User: The target is an OmpA family protein from Thioalbus denitrificans.

Target sequence: MPRDRLPPLHTVLFDFAEDQPSGAQLRALQRVAGDLEPGRCLVITGYTDDIGPRAYNDALAFRRAKDVADHLVEAGNDGRLFRVEGWGCQDYLASNEHREGRALNRRVEIRYAGPGPEGERQG

Starting minibinder: MPRERRLRLVPLSPEEVRRASPNLEASYRLIDEETGEEYYARILSREGDYYRVEFSLPDGPFIYQLNVVIRDGRAELNADIAELLSR

This is the structural model for those sequences.
Amino acid sequence: MPRDRLPPLHTVLFDFAEDQPSGAQLRALQRVAGDLEPGRCLVITGYTDDIGPRAYNDALAFRRAKDVADHLVEAGNDGRLFRVEGWGCQDYLASNEHREGRALNRRVEIRYAGPGPEGERQG
Amino acid sequence: MPRERRLRLVPLSPEEVRRASPNLEASYRLIDEETGEEYYARILSREGDYYRVEFSLPDGPFIYQLNVVIRDGRAELNADIAELLSR
């Protein structure tokens, strides 16, 4: 169940229809990339708000997640430990009725693949 | 919307599964009909007209999970996404 997963260690926010984060979001991501535990598997999951066709949003969610993953690899992390996922129009963090909630839903979440070393899972 | 890319689903034999990856749970090979690029795949679930599918490249580093439409033995993807899978 999505809501039973570990909380994300970091969340990257995106503007409407953008698949690349703003400069402030990128700087925060770069700091996180330097602090990741070596040898841990990551799950990088992209999401959208509810605006637009589902197929478009599935593609957008995936592009967001892939962009974040690429930044983590560029920062020196091992991409062989990454699972990259994109889920459009689902698993909303906040209500889509207001622009503030939709802004929270336009996101990429970064998680370790499980609790600690004993809880790591293979994809 | 933009151009769709079609990937043909070819079921893996038990021998192919064992040879490709002893720890891989793939059930299909996906073959990009335009480029010939090949992926291993397994279907995780079905939601209406969409299937949640896990993709991996032979010897590649990334595991990808996304929704695709599957009909008539083919996975249908946005062409931009198909290109990202091959990178």

Model: All structures and binding outcomes here are predictions from modeled complexes, not measurements.

User: What do the binder edits Y50R and I81V do?

Model: This mutant is predicted to bind much better and becomes the template. On strand 4, Y50 only rested against the target's R54. Arginine keeps that contact despite the like charge, adding a salt bridge to target D58 and hydrogen bonds to Q90 and the G88 backbone. On helix 2, V81 covers target A59 and F62 as isoleucine did. The new polar network plausibly helps, though neither edit is isolated.

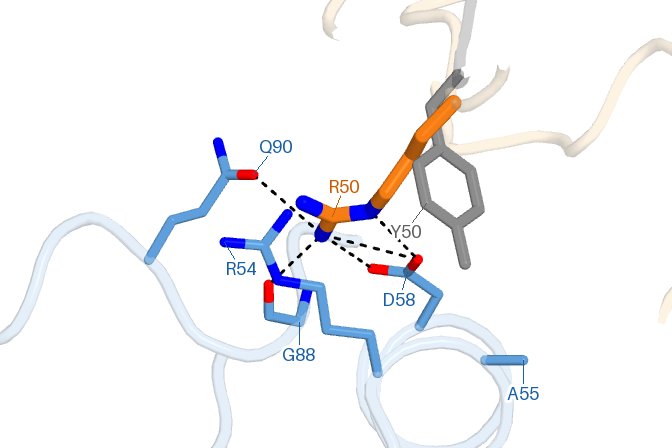
Y50R near target R54, D58, G88 and Q90, with the old side chain gray, the new orange and target residues blue. The close-ups each come from a single predicted structure, whose polar contacts are dashed; the discussion ignores those that don't recur across predictions.

User: What about R50D with Q65Y?

Model: The pair is predicted to destabilize the complex greatly. Short, acidic D50 loses all of arginine's contacts and may be repelled by target D58. On strand 5, Y65 gains a hydrogen bond to target R83 but loses the backbone bond to G86, weakening the pairing between binder and target strands.

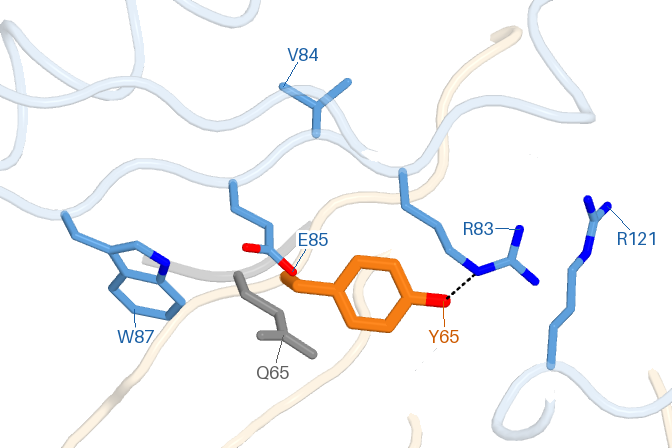
Q65Y beside target R83, V84, E85 and W87.

User: And E47W, N78E and L85Q?

Model: Predicted binding is much worse, with no reliable placement of the binder. In the template, E47 on strand 3 forms a salt bridge with target R54, N78 on strand 6 touches A59, and L85 on helix 2 contacts F62. Removing the charge pair and making a hydrophobic contact polar could both hurt.

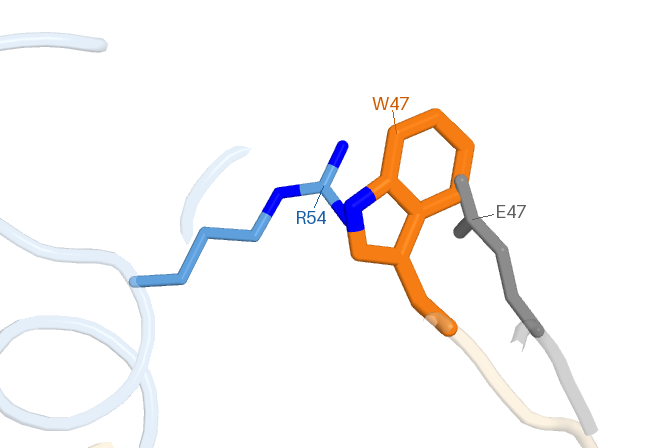
E47W near target R54, overlaid on the template's pose.

User: How do F62H, N78D and S86R fare?

Model: They are predicted to stabilize the complex greatly, making this the new template. D78 still touches target A59 and adds a salt bridge to R63. The loop residue H62 only grazes target G79, where phenylalanine packed, and helix position 86 makes no lasting contact either way. Elsewhere, binder E54 pairs with target R83, and binder R52 bonds to the G86 backbone. The added charge pairs may explain the gain.

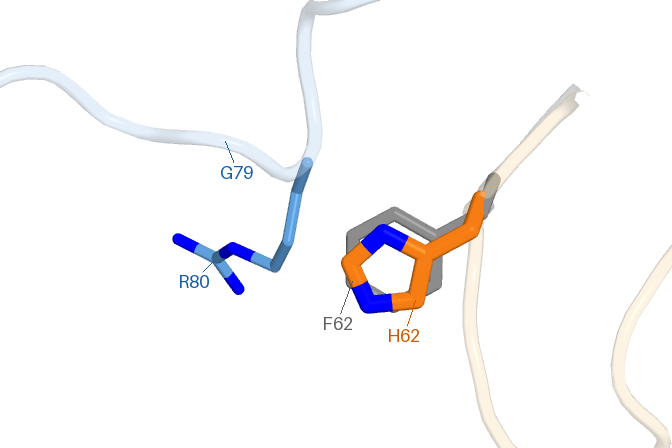
F62H beside target G79 and R80.

User: What happens with L66M, N67Y and R87N?

Model: The mutant is predicted to bind much worse. On strand 5, M66 keeps leucine's contact with target F62, while Y67 trades a hydrogen bond to D58 for one to Q90, which binder R50 no longer bonds. At the binder's tail, N87 loses the salt bridge to target D70. The bulky ring may disturb a polar site suited to asparagine.

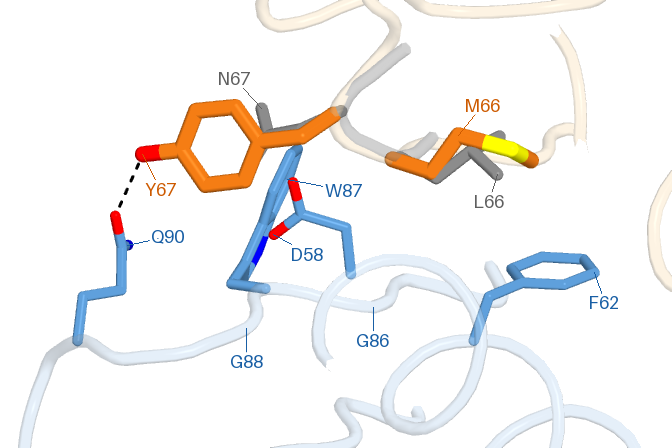
N67Y and L66M near target D58, F62, W87 and Q90.

User: Suppose the edits are R50Y, I63L and L84I.

Model: A large destabilization is predicted. Restoring Y50 leaves only the contact with target R54. On strand 5, L63 preserves the packing against target R83 and the backbone bond to V84, while on helix 2, I84 shifts from target R63 toward F62. Losing arginine's network is the clearest suspect.

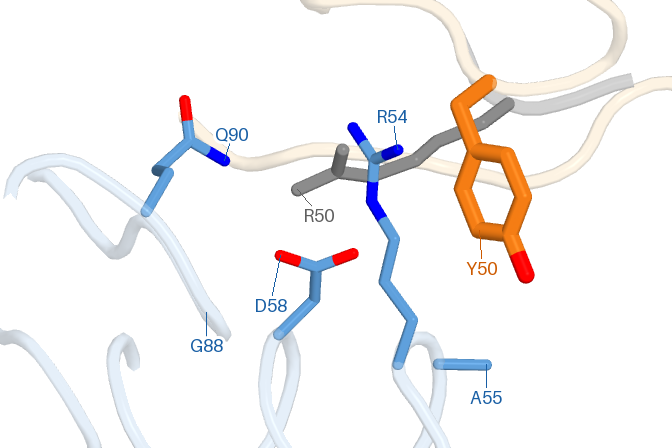
R50Y near target R54, D58, G88 and Q90.

User: And R50N with V69L?

Model: This mutant is predicted to bind worse. N50 only brushes target R54 and D58, suggesting that polarity cannot replace arginine's reach and charge. Position 69 on strand 5 hardly meets target A55 with either side chain. Binder E54 also loses its salt bridge.

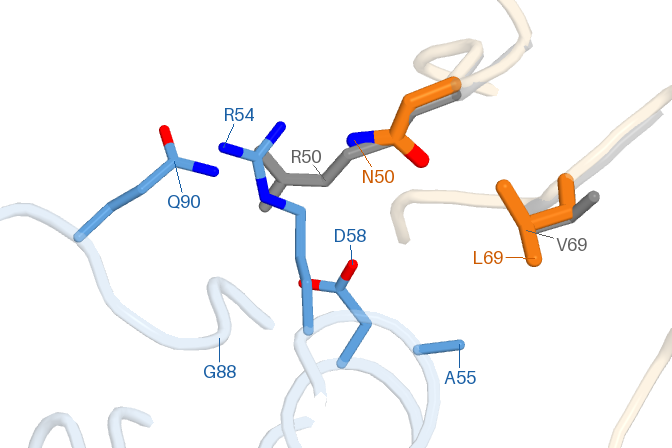
R50N and V69L near target R54, A55 and D58.

User: What about R50H, R52I and H62E?

Model: Much worse binding is predicted, and the pose is uncertain. Both strand 4 arginines go, including R52, which lay against target W87 and bonded to the G86 backbone. Histidine is shorter and isoleucine's side chain cannot hydrogen bond, so these edits seem likelier causes than replacing the peripheral H62.

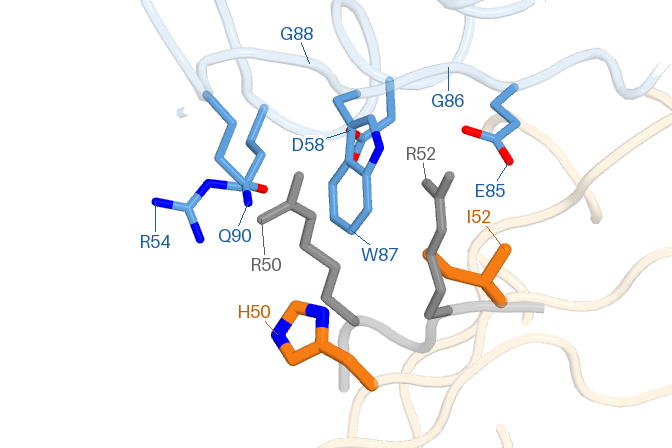
R50H and R52I near target D58, G86 and W87, overlaid on the template's pose.

User: How about V81A and L84P?

Model: Together they are predicted to destabilize the complex severely, leaving no dependable pose. In the template, these residues cover the target helix at A59, F62, R63 and K66. Alanine offers less hydrophobic surface, and proline probably distorts the binder's helix.

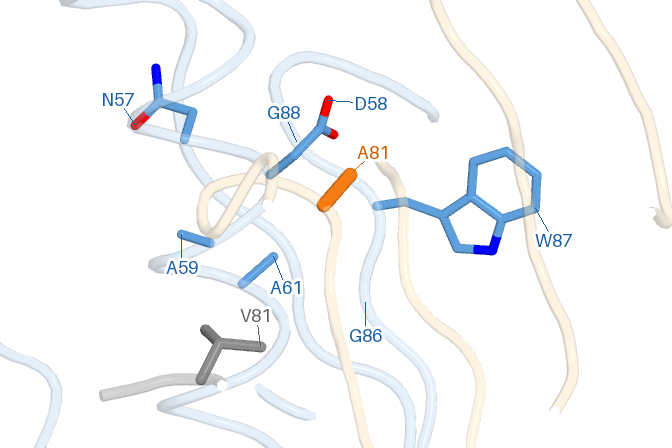
V81A near target D58 and A59, overlaid on the template's pose.

User: What do E54D and L66Q do?

Model: The prediction is far worse binding, without a trustworthy pose. On strand 4, aspartate keeps the charge but may fall short of target R83. Glutamine puts a polar group where leucine met the ring of target F62.

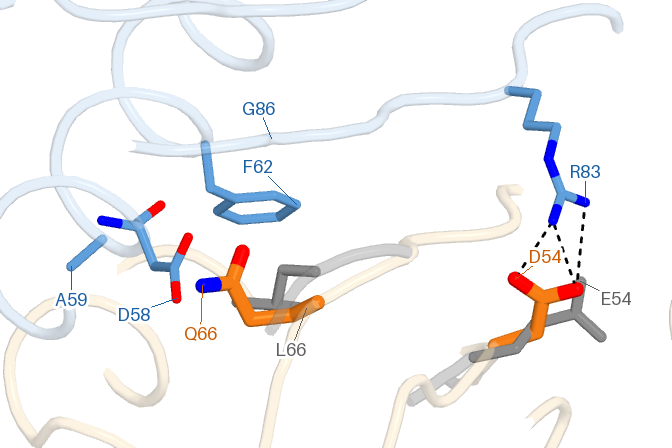
L66Q and E54D near target F62 and R83.

User: And E54K, Q65R and V81L?

Model: These are predicted to destabilize the complex substantially. K54 gives up the salt bridge with target R83 and rests on W87. R65 brings positive charge close to that same arginine and loses the backbone bond to G86, while L81 loses contact with target R63. Charge repulsion probably contributes.

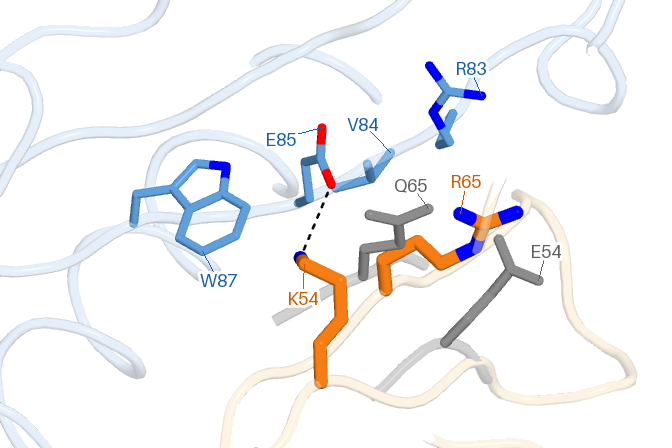
Q65R and E54K near target R83, E85 and W87.

User: What about E54Y, Y64D and L66F?

Model: The mutant is predicted to bind much worse, and its placement is unresolved. On strand 5, Y64 covered target F62, K66 and V84, a surface that small, charged aspartate is unlikely to fill. Y54 cannot form a salt bridge, and the binder's F66 may be too bulky.

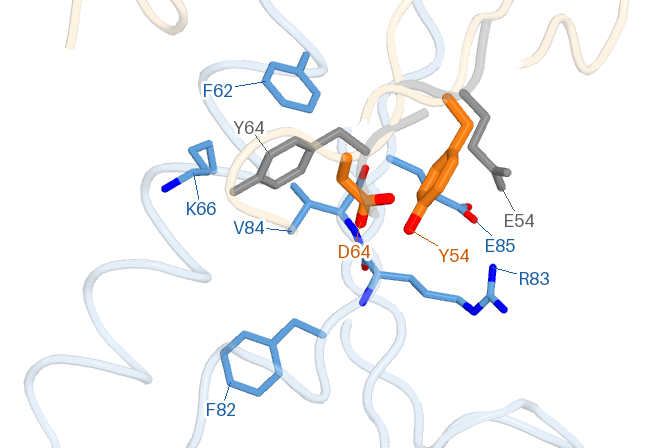
Y64D and E54Y near target F62, K66, R83 and V84, overlaid on the template's pose.

User: And Y64F with L66P?

Model: Predicted binding is again far worse, with no convincing pose. F64 keeps the ring and loses only a hydroxyl. Proline replaces a contact with target F62 and lacks a backbone NH, so it may disrupt the pairing strand. The effect of Y64F alone remains unknown.

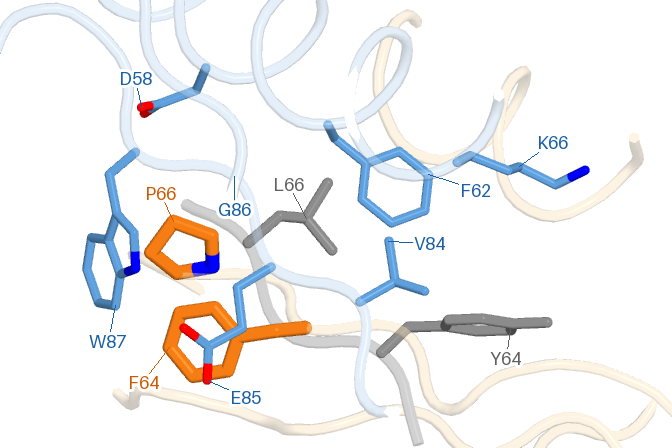
Y64F and L66P near target F62, K66 and V84.

User: How do R52W and Q65L fare?

Model: They are predicted to destabilize the complex sharply, and no clear pose emerges. Tryptophan may fit poorly where arginine met target G86 and W87. Leucine could still make backbone bonds, but puts a nonpolar side chain beside the target's charged E85.

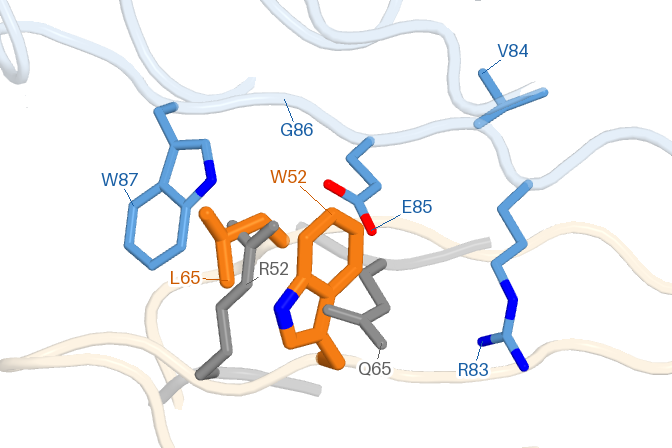
R52W and Q65L near target E85, G86 and W87, overlaid on the template's pose.

User: What happens with P61D and V81I?

Model: Much worse binding is predicted, which the contacts do not readily explain. The loop residue D61 touches target R80 as proline did, and I81 keeps valine's partners. Binder E54 loses its salt bridge, but binder D80 gains one with target R63. A looser loop or a tighter fit at 81 might matter.

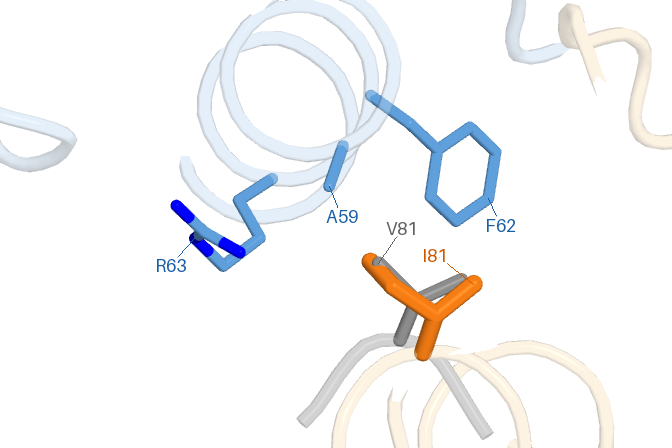
V81I against target A59, F62 and R63.

User: And I63F with N67R?

Model: This pair is predicted to bind far worse, with the binder's position in doubt. I63 packed against target R83, and N67 lay against W87 while bonding to D58. Both replacements are larger and may crowd the strand, even though arginine's charge complements D58.

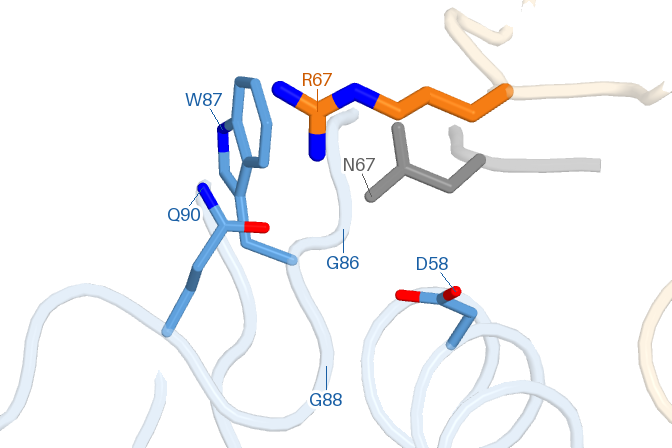
N67R near target D58, W87 and Q90, overlaid on the template's pose.

User: Which design is best overall, and what does this target want?

Model: The best carries Y50R, I81V, F62H, N78D and S86R. It is predicted to bind much better than the start, with a confidently modeled interface.

Final sequence: MPRERRLRLVPLSPEEVRRASPNLEASYRLIDEETGEEYYARILSREGDRYRVEFSLPDGPHIYQLNVVIRDGRAELDADVAELLRR

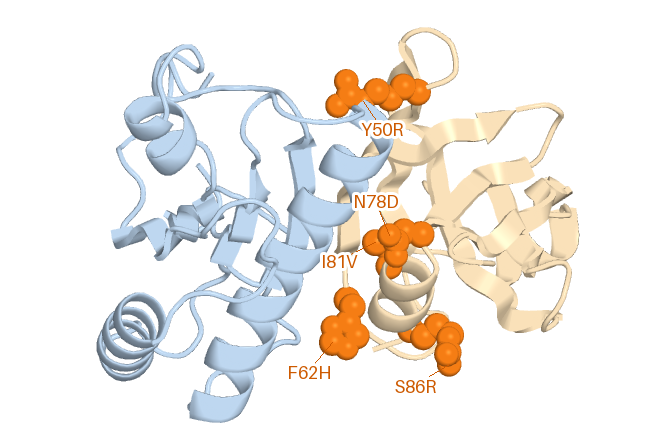
The final complex, with the target pale blue, the binder pale orange and side chains changed from the start as orange spheres.

The predictions favor a binder strand whose I63 and Q65 pair with the target backbone at V84 and G86. Beside it, binder Y64, L66, V81, L84 and L85 supply hydrophobic cover for the target helix around F62.

Around that core, they favor long, positive R50 and compact, polar N67 facing target D58, with binder R52 against W87. Acidic binder residues E47, E54 and D78 meet target R54, R83 and R63, respectively, and binder R87 meets target D70.

Because edits always come in groups, individual preferences are inferences. The predictions argue against replacing R50, placing proline in the contacting strand or helix, making the hydrophobic patch polar, adding bulk at binder position 67, or putting positive charge beside target R83.